# Mutating a minibinder against an Lrp family regulator

The target is a DNA-binding Lrp family transcriptional regulator from Burkholderiales, possibly just one domain of it.

Target: MLGFELEAFVQVSMRNDQENWHERFAEAVRDWPEVVGAFVVTGETHYLLRVLAHNLKHYSDFVLQRLYKAPGVMDIRSNIVLQTLKVDSGVPVALVTKSSSHGTAHNDR

Starting binder: SLEELLEEIREDFREALERFKAEGDKKKIRFAYNDFRNLVEQLAPYVDPEAAREALEYLRTLFERFLQ

Predicted starting complex, target first:
């Protein structure tokens, strides 16, 4: 009924003073419903998380109460999505799939 | 609107600081300040410049008071 109102990409930097931080972090992330995508990336940060939340309070509670306490997390940097230009296409013929299309749900009205 | 989001940022920050101050957790107070300041800075180009400046000053003032 009510959709999510806030989408963010979260860059997560990890401590490297123990060998198992990454495995433990990956296990924790699987259990977080707010995280709809999680990627190990190249560069200065270790993870990129795609987070969906109902509102800012939901997002900030997730970050402060869950993500910040996760195993090995050293630093977090968030980027709020202001506009989605293209939705995730799934399969190669996703142009005929309307489940993710922004405009399809709107055109009936 | 983005201005409404800016107001929510201010209120959520105050609630977080009150909670962390009661817990005696100065590390979380510093983390919350950095995280919420980054949010306001990211919104600044898209809102009234005076609103962004007032929000940043509000965050800084609360941070200094709650860190004591």
């Amino acid at each position: 009924m009510l959709g999510f109102e806030l989408e963010a990409f979260v860059q997560v930097s990890m401590r490297n003073d123990q060998e198992n931080w990454h495995e433990r972090f990956a296990e924790a992330v699987r259990d977080w419903p707010e995280v709809v995508g999680a990627f190990v990336v190249t560069g200065e940060t270790h993870y990129l998380l795609r987070v969906l939340a109902h509102n800012l309070k939901h997002y900030s509670d997730f970050v402060l109460q869950r993500l910040y306490k996760a195993p090995g997390v050293m630093d977090i940097r968030s980027n709020i999505v202001l506009q989605t230009l293209k939705v995730d296409s799934g399969v190669p013929v996703a142009l005929v799939t309307k489940s993710s299309s922004h405009g399809t749900a709107h055109n009936d009205r | 609107s983005l201005e409404e989001l800016l107001e929510e940022i201010r209120e959520d920050f105050r609630e977080a600081l009150e909670r962390f101050k009661a817990e005696g957790d100065k590390k979380k107070i510093r983390f919350a300040y950095n995280d919420f300041r980054n949010l306001v800075e990211q919104l600044a180009p898209y809102v009234d410049p005076e609103a962004a400046r007032e929000a940043l000053e509000y965050l800084r003032t609360l941070f200094e008071r709650f860190l004591q």

Every structure and every verdict on binding here comes from computation, not measurement.

## Design 1

What do A16L in the binder's first helix and L43F in its second do? They leave the computed prospects of binding about the same. Neither this design nor the start is placed reliably on the target, so no contacts can be compared. The start remains the incumbent.

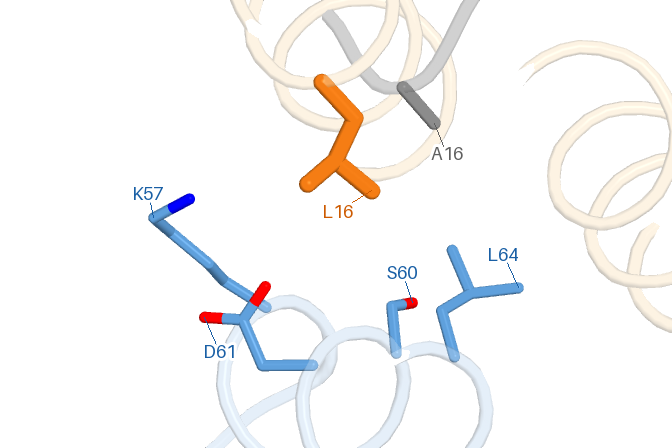
A16L near target K57, S60, D61 and L64, with the old side chain gray, the new orange and target residues blue. In every panel, a dashed line is a polar contact in that particular model; the text goes by what most predictions agree on, which may be fewer bonds.

## Design 2

How about F20Y in helix 1 with K28S in helix 2? This design is more likely to bind, by the model, and becomes the incumbent. A credible complex appears, with binder Y20 against target L64 and binder S28 grazing target K69. Removing a positive charge near K69 may help, as may the tyrosine's hydroxyl, but their effects cannot be separated.

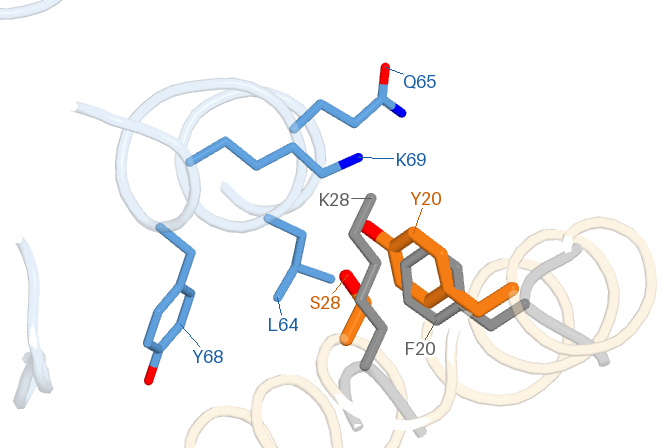
F20Y and K28S with target L64, Q65, Y68 and K69.

## Design 3

Does D35S, in helix 2, matter? It is computed to be roughly neutral, and the incumbent stays. The aspartate hydrogen-bonds to target S78, whereas the shorter serine only brushes target V63 and L64. That bond appears dispensable at this stage.

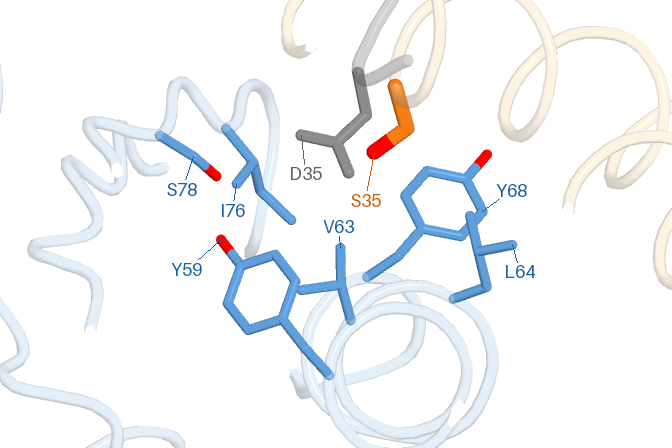
D35S with target Y59, V63, L64, Y68, I76 and S78.

## Design 4

What follows from pairing R19Y with Q42H? Binding becomes less likely, by the model, and the complex turns uncertain. In the incumbent, binder R19 forms a salt bridge with target D61, though close to the like-charged K57. Binder Q42 hydrogen-bonds to target N79 and the backbone of S78 and I80. Tyrosine cannot form that salt bridge, and histidine may not reproduce the amide's bonds; either could be responsible.

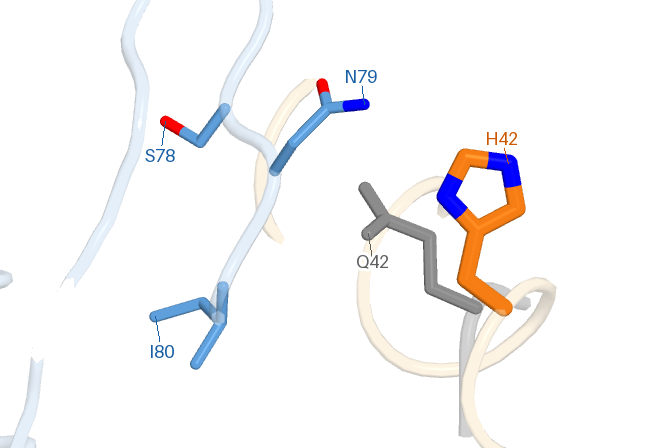
Q42H with target S78, N79 and I80.

## Design 5

Can helix 1 take the charge reversal D12K? The mutation is computed to be unfavorable, leaving no dependable placement. Binder D12 rests against target K57 and hydrogen-bonds to its backbone. A lysine would probably lose that bond and put two positive charges side by side.

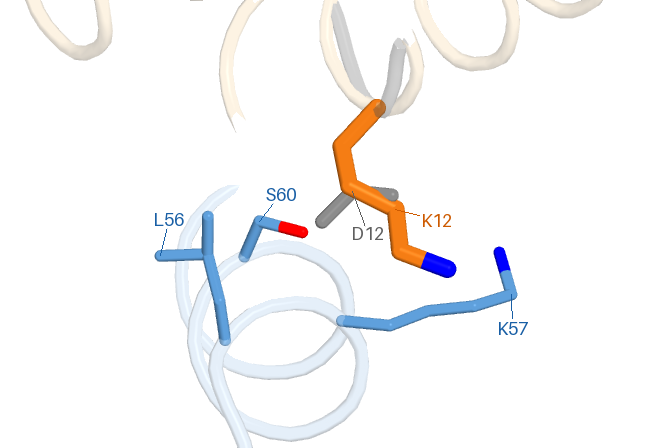
D12K, laid onto the incumbent's pose, with target L56, K57 and S60.

## Design 6

What if helix 2 receives F31W, A32G and L39V? By the model, the design is less likely to bind, and its position becomes unclear. The original residues lie against target Y68, L64 and I80, respectively. Tryptophan adds bulk while glycine and valine remove it, so any of these nonpolar contacts may suffer.

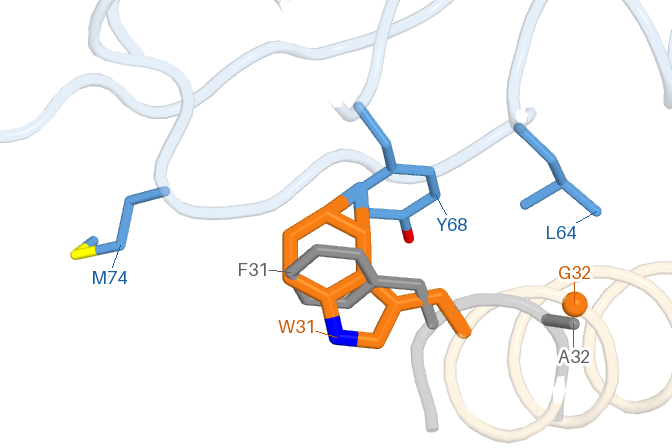
F31W and A32G with target L64, Y68 and M74.

## Design 7

How does A16L fare alongside Q42K? The pair is computed to be unfavorable, with no trustworthy complex. Binder A16 has only slight contact with target L64, while binder Q42 bonds to the target strand from S78 to I80. Lysine cannot accept hydrogen bonds as glutamine does, making Q42K a plausible but unproven cause.

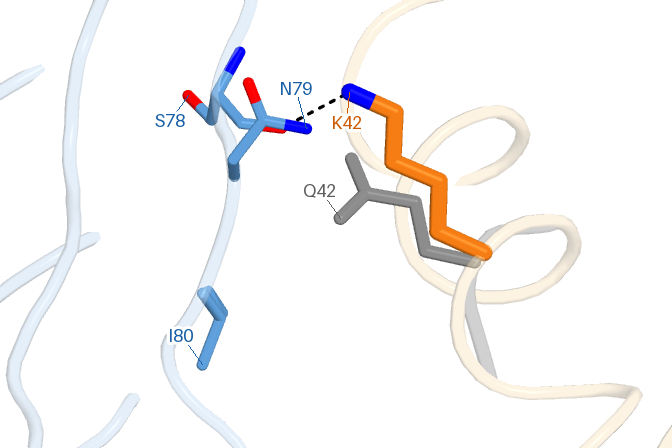
Q42K with target S78, N79 and I80.

## Design 8

And Y20L with L43K? The model makes this design less likely to bind and cannot settle where it sits. The binder gives up the aromatic ring lying on target L64 and puts a charge where its L43 skims target L82. Both changes could spoil contact with a nonpolar surface.

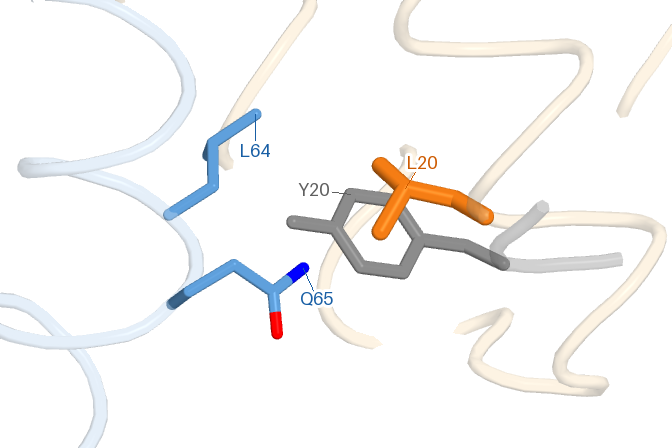
Y20L with target L64 and Q65.

## Design 9

What happens with E8K in helix 1 and Y46W in helix 2? Together they are computed to be unfavorable, and the placement becomes doubtful. Binder E8 just reaches target L56, and binder Y46 leans on target L82. The reversed charge or the larger ring may fit poorly, but the contacts do not say which.

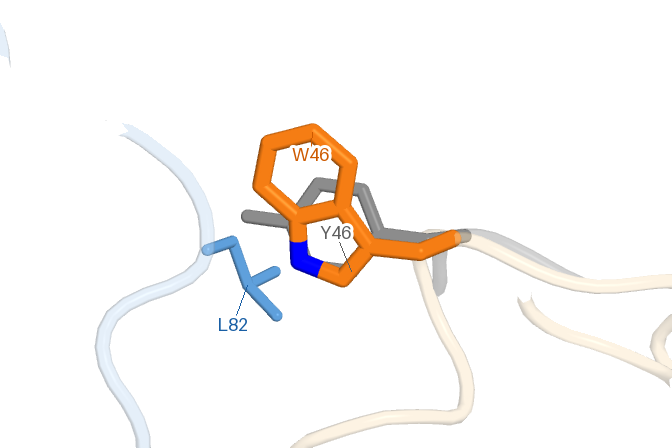
Y46W, laid onto the incumbent's pose, with target L82.

## Design 10

Does A16M alone make a difference? The design is about as likely to bind as the incumbent, by the model. Methionine reaches target S60, D61 and L64, where alanine only grazes L64. More contact brings no clear predicted gain, and design 2 keeps its place.

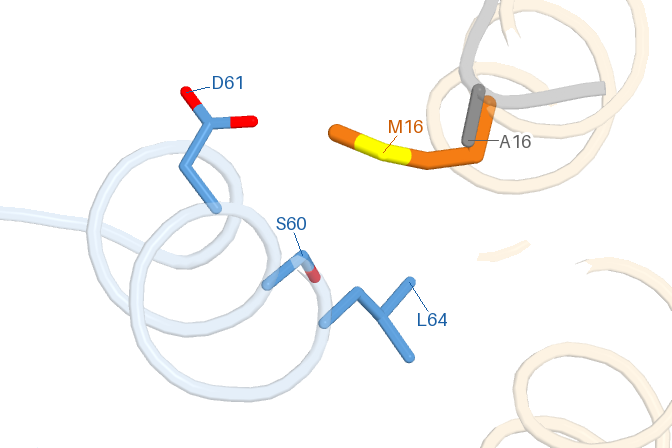
A16M with target S60, D61 and L64.

## Design 11

How does helix 1 respond to I9Y? This mutation is computed to be unfavorable, and no convincing complex remains. Binder I9 makes a hydrophobic contact with target L56. Tyrosine's rigid ring and polar tip may be too much for a site that accommodates a compact aliphatic side chain.

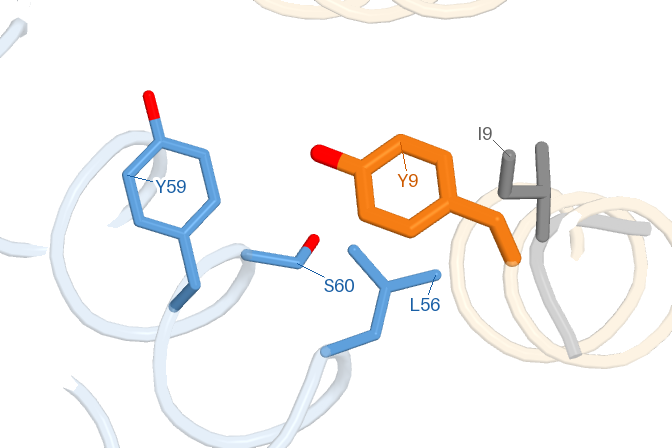
I9Y with target L56, Y59 and S60.

## Design 12

What comes of combining Y20V, A32Y and Q42K? The binder is less likely to bind, by the model, and loses its defined position. Its Y20 and A32 both meet target L64, and one shrinks while the other grows considerably. Its Q42 again gives up the amide that bonds to the target strand. No single cause stands out.

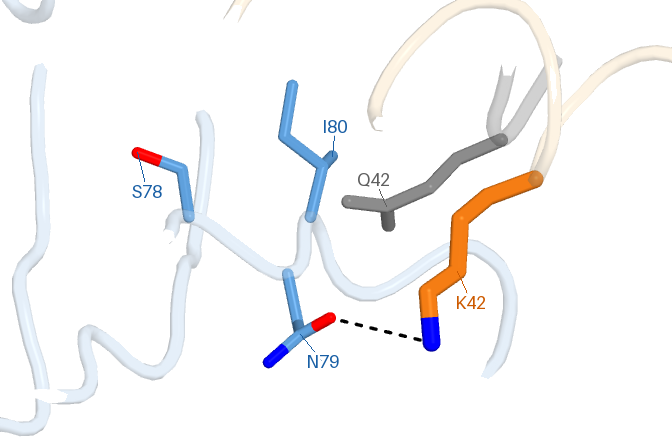
Q42K with target S78, N79 and I80.

## Design 13

What about S28P and L39K in helix 2? They are computed to be strongly unfavorable, with no reliable pose. Binder S28 hardly contacts target K69, but proline could distort the helix. Binder L39 sits against target I80, where lysine might bury an unpaired charge.

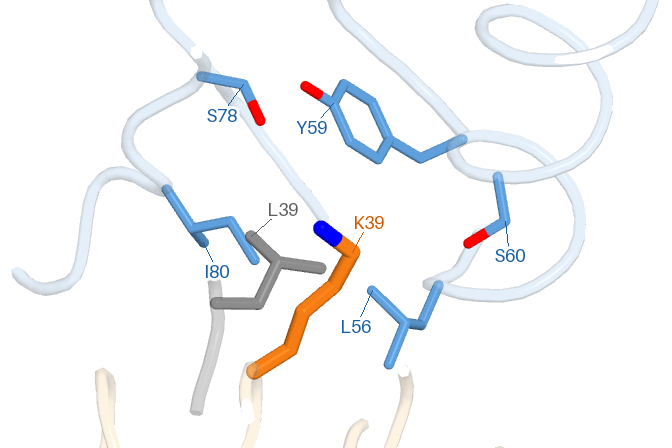
L39K with target L56, Y59, S60, S78 and I80.

## Design 14

What does trimming the side chain with A16G do? The design is far more likely to bind, by the model, and becomes the incumbent. Glycine, like alanine, only brushes target L64, so the local contact does not explain it.

Elsewhere, binder E8 settles against target L56, Y20 reaches target K69, and E23 forms a salt bridge with K69. Binder F36 loses contact with target S60, and Q42 with target N79. Glycine may let the helices seat differently, although the tolerance of methionine argues against simple crowding.

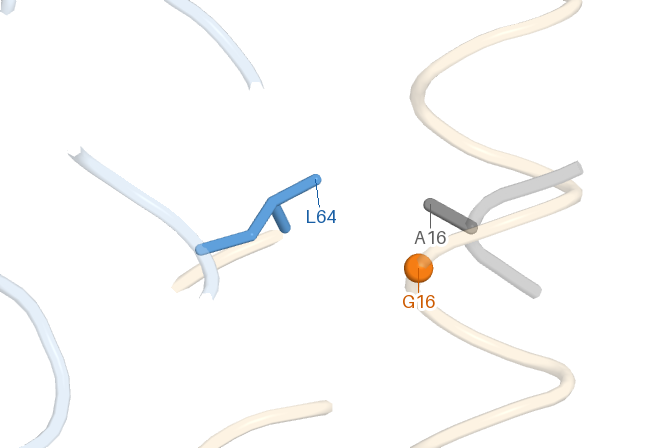
A16G with target L64.

## Design 15

How do E8Q, I9L and L39M fare together? They are computed to be favorable, and all three enter the new incumbent. Binder Q8 and L9 keep their predecessors' contacts with target L56, while M39 touches target S78 as well as I80. Flexible methionine may fit the strand better, though no design isolates it. The gain comes despite losing binder D25's salt bridge to target K69 and binder L43's contact with target L82.

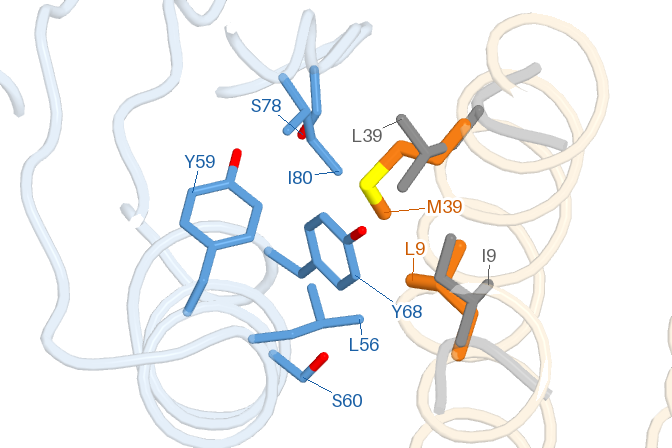
L39M and I9L with target L56, Y59, S60, Y68, S78 and I80.

## Design 16

What results from the conservative mutations L9V, Y20F and D35E? By the model, binding is far less likely. Binder V9 still meets target L56. Binder F20 stays on target L64 but loses tyrosine's hydrogen bond to that backbone and its contact with target K69.

Binder D35 nestles against target Y68, I76, R77 and S78, hydrogen-bonding to Y68 and S78; the longer E35 keeps only a bond to S78. Binder F31 also loses target V73 and M74, and binder A32 loses target Y68. The missing hydroxyl and longer acid are both plausible causes, and L9V cannot be excluded.

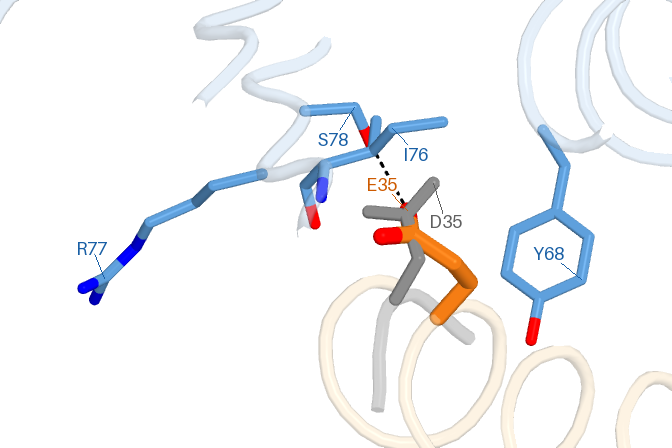
D35E with target Y68, I76, R77 and S78.

## What the target wants

Design 15 is the best overall, carrying E8Q, I9L, A16G, F20Y, K28S and L39M. It has a confidently predicted interface and is far more likely to bind than the start, by the model.

Final binder: SLEELLEQLREDFREGLERYKAEGDKKSIRFAYNDFRNMVEQLAPYVDPEAAREALEYLRTLFERFLQ

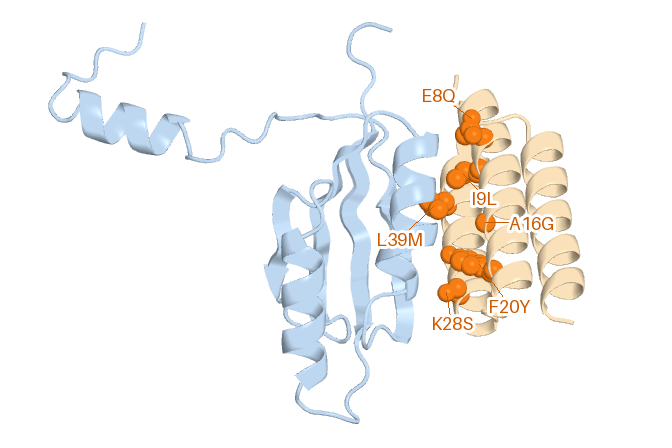
The final complex, with the target pale blue, the binder pale orange and side chains that differ from the start as orange spheres.

In binder helix 1, the predictions favor leucines at 5 and 9 against target L56, acidic residues at 12 and 15 beside target K57, and another at 23 beside target K69. Glycine at 16 gives the clearest single gain. Tyrosine at 20 offers target L64 both a ring and a backbone hydrogen bond.

In helix 2, the favored design covers target Y68 with F31, A32 and F36, target I80 with M39, and target L82 with Y46. Binder D35, N38 and Q42 hydrogen-bond along the target strand around S78, although serine is tolerated at 35 in an earlier background.

The predictions argue against lysine at 12 and tyrosine at 9, each tested alone. More tentatively, since these come only in combinations, they disfavor proline at 28, lysine at 39, glutamate at 35, and replacing Y20 or Q42.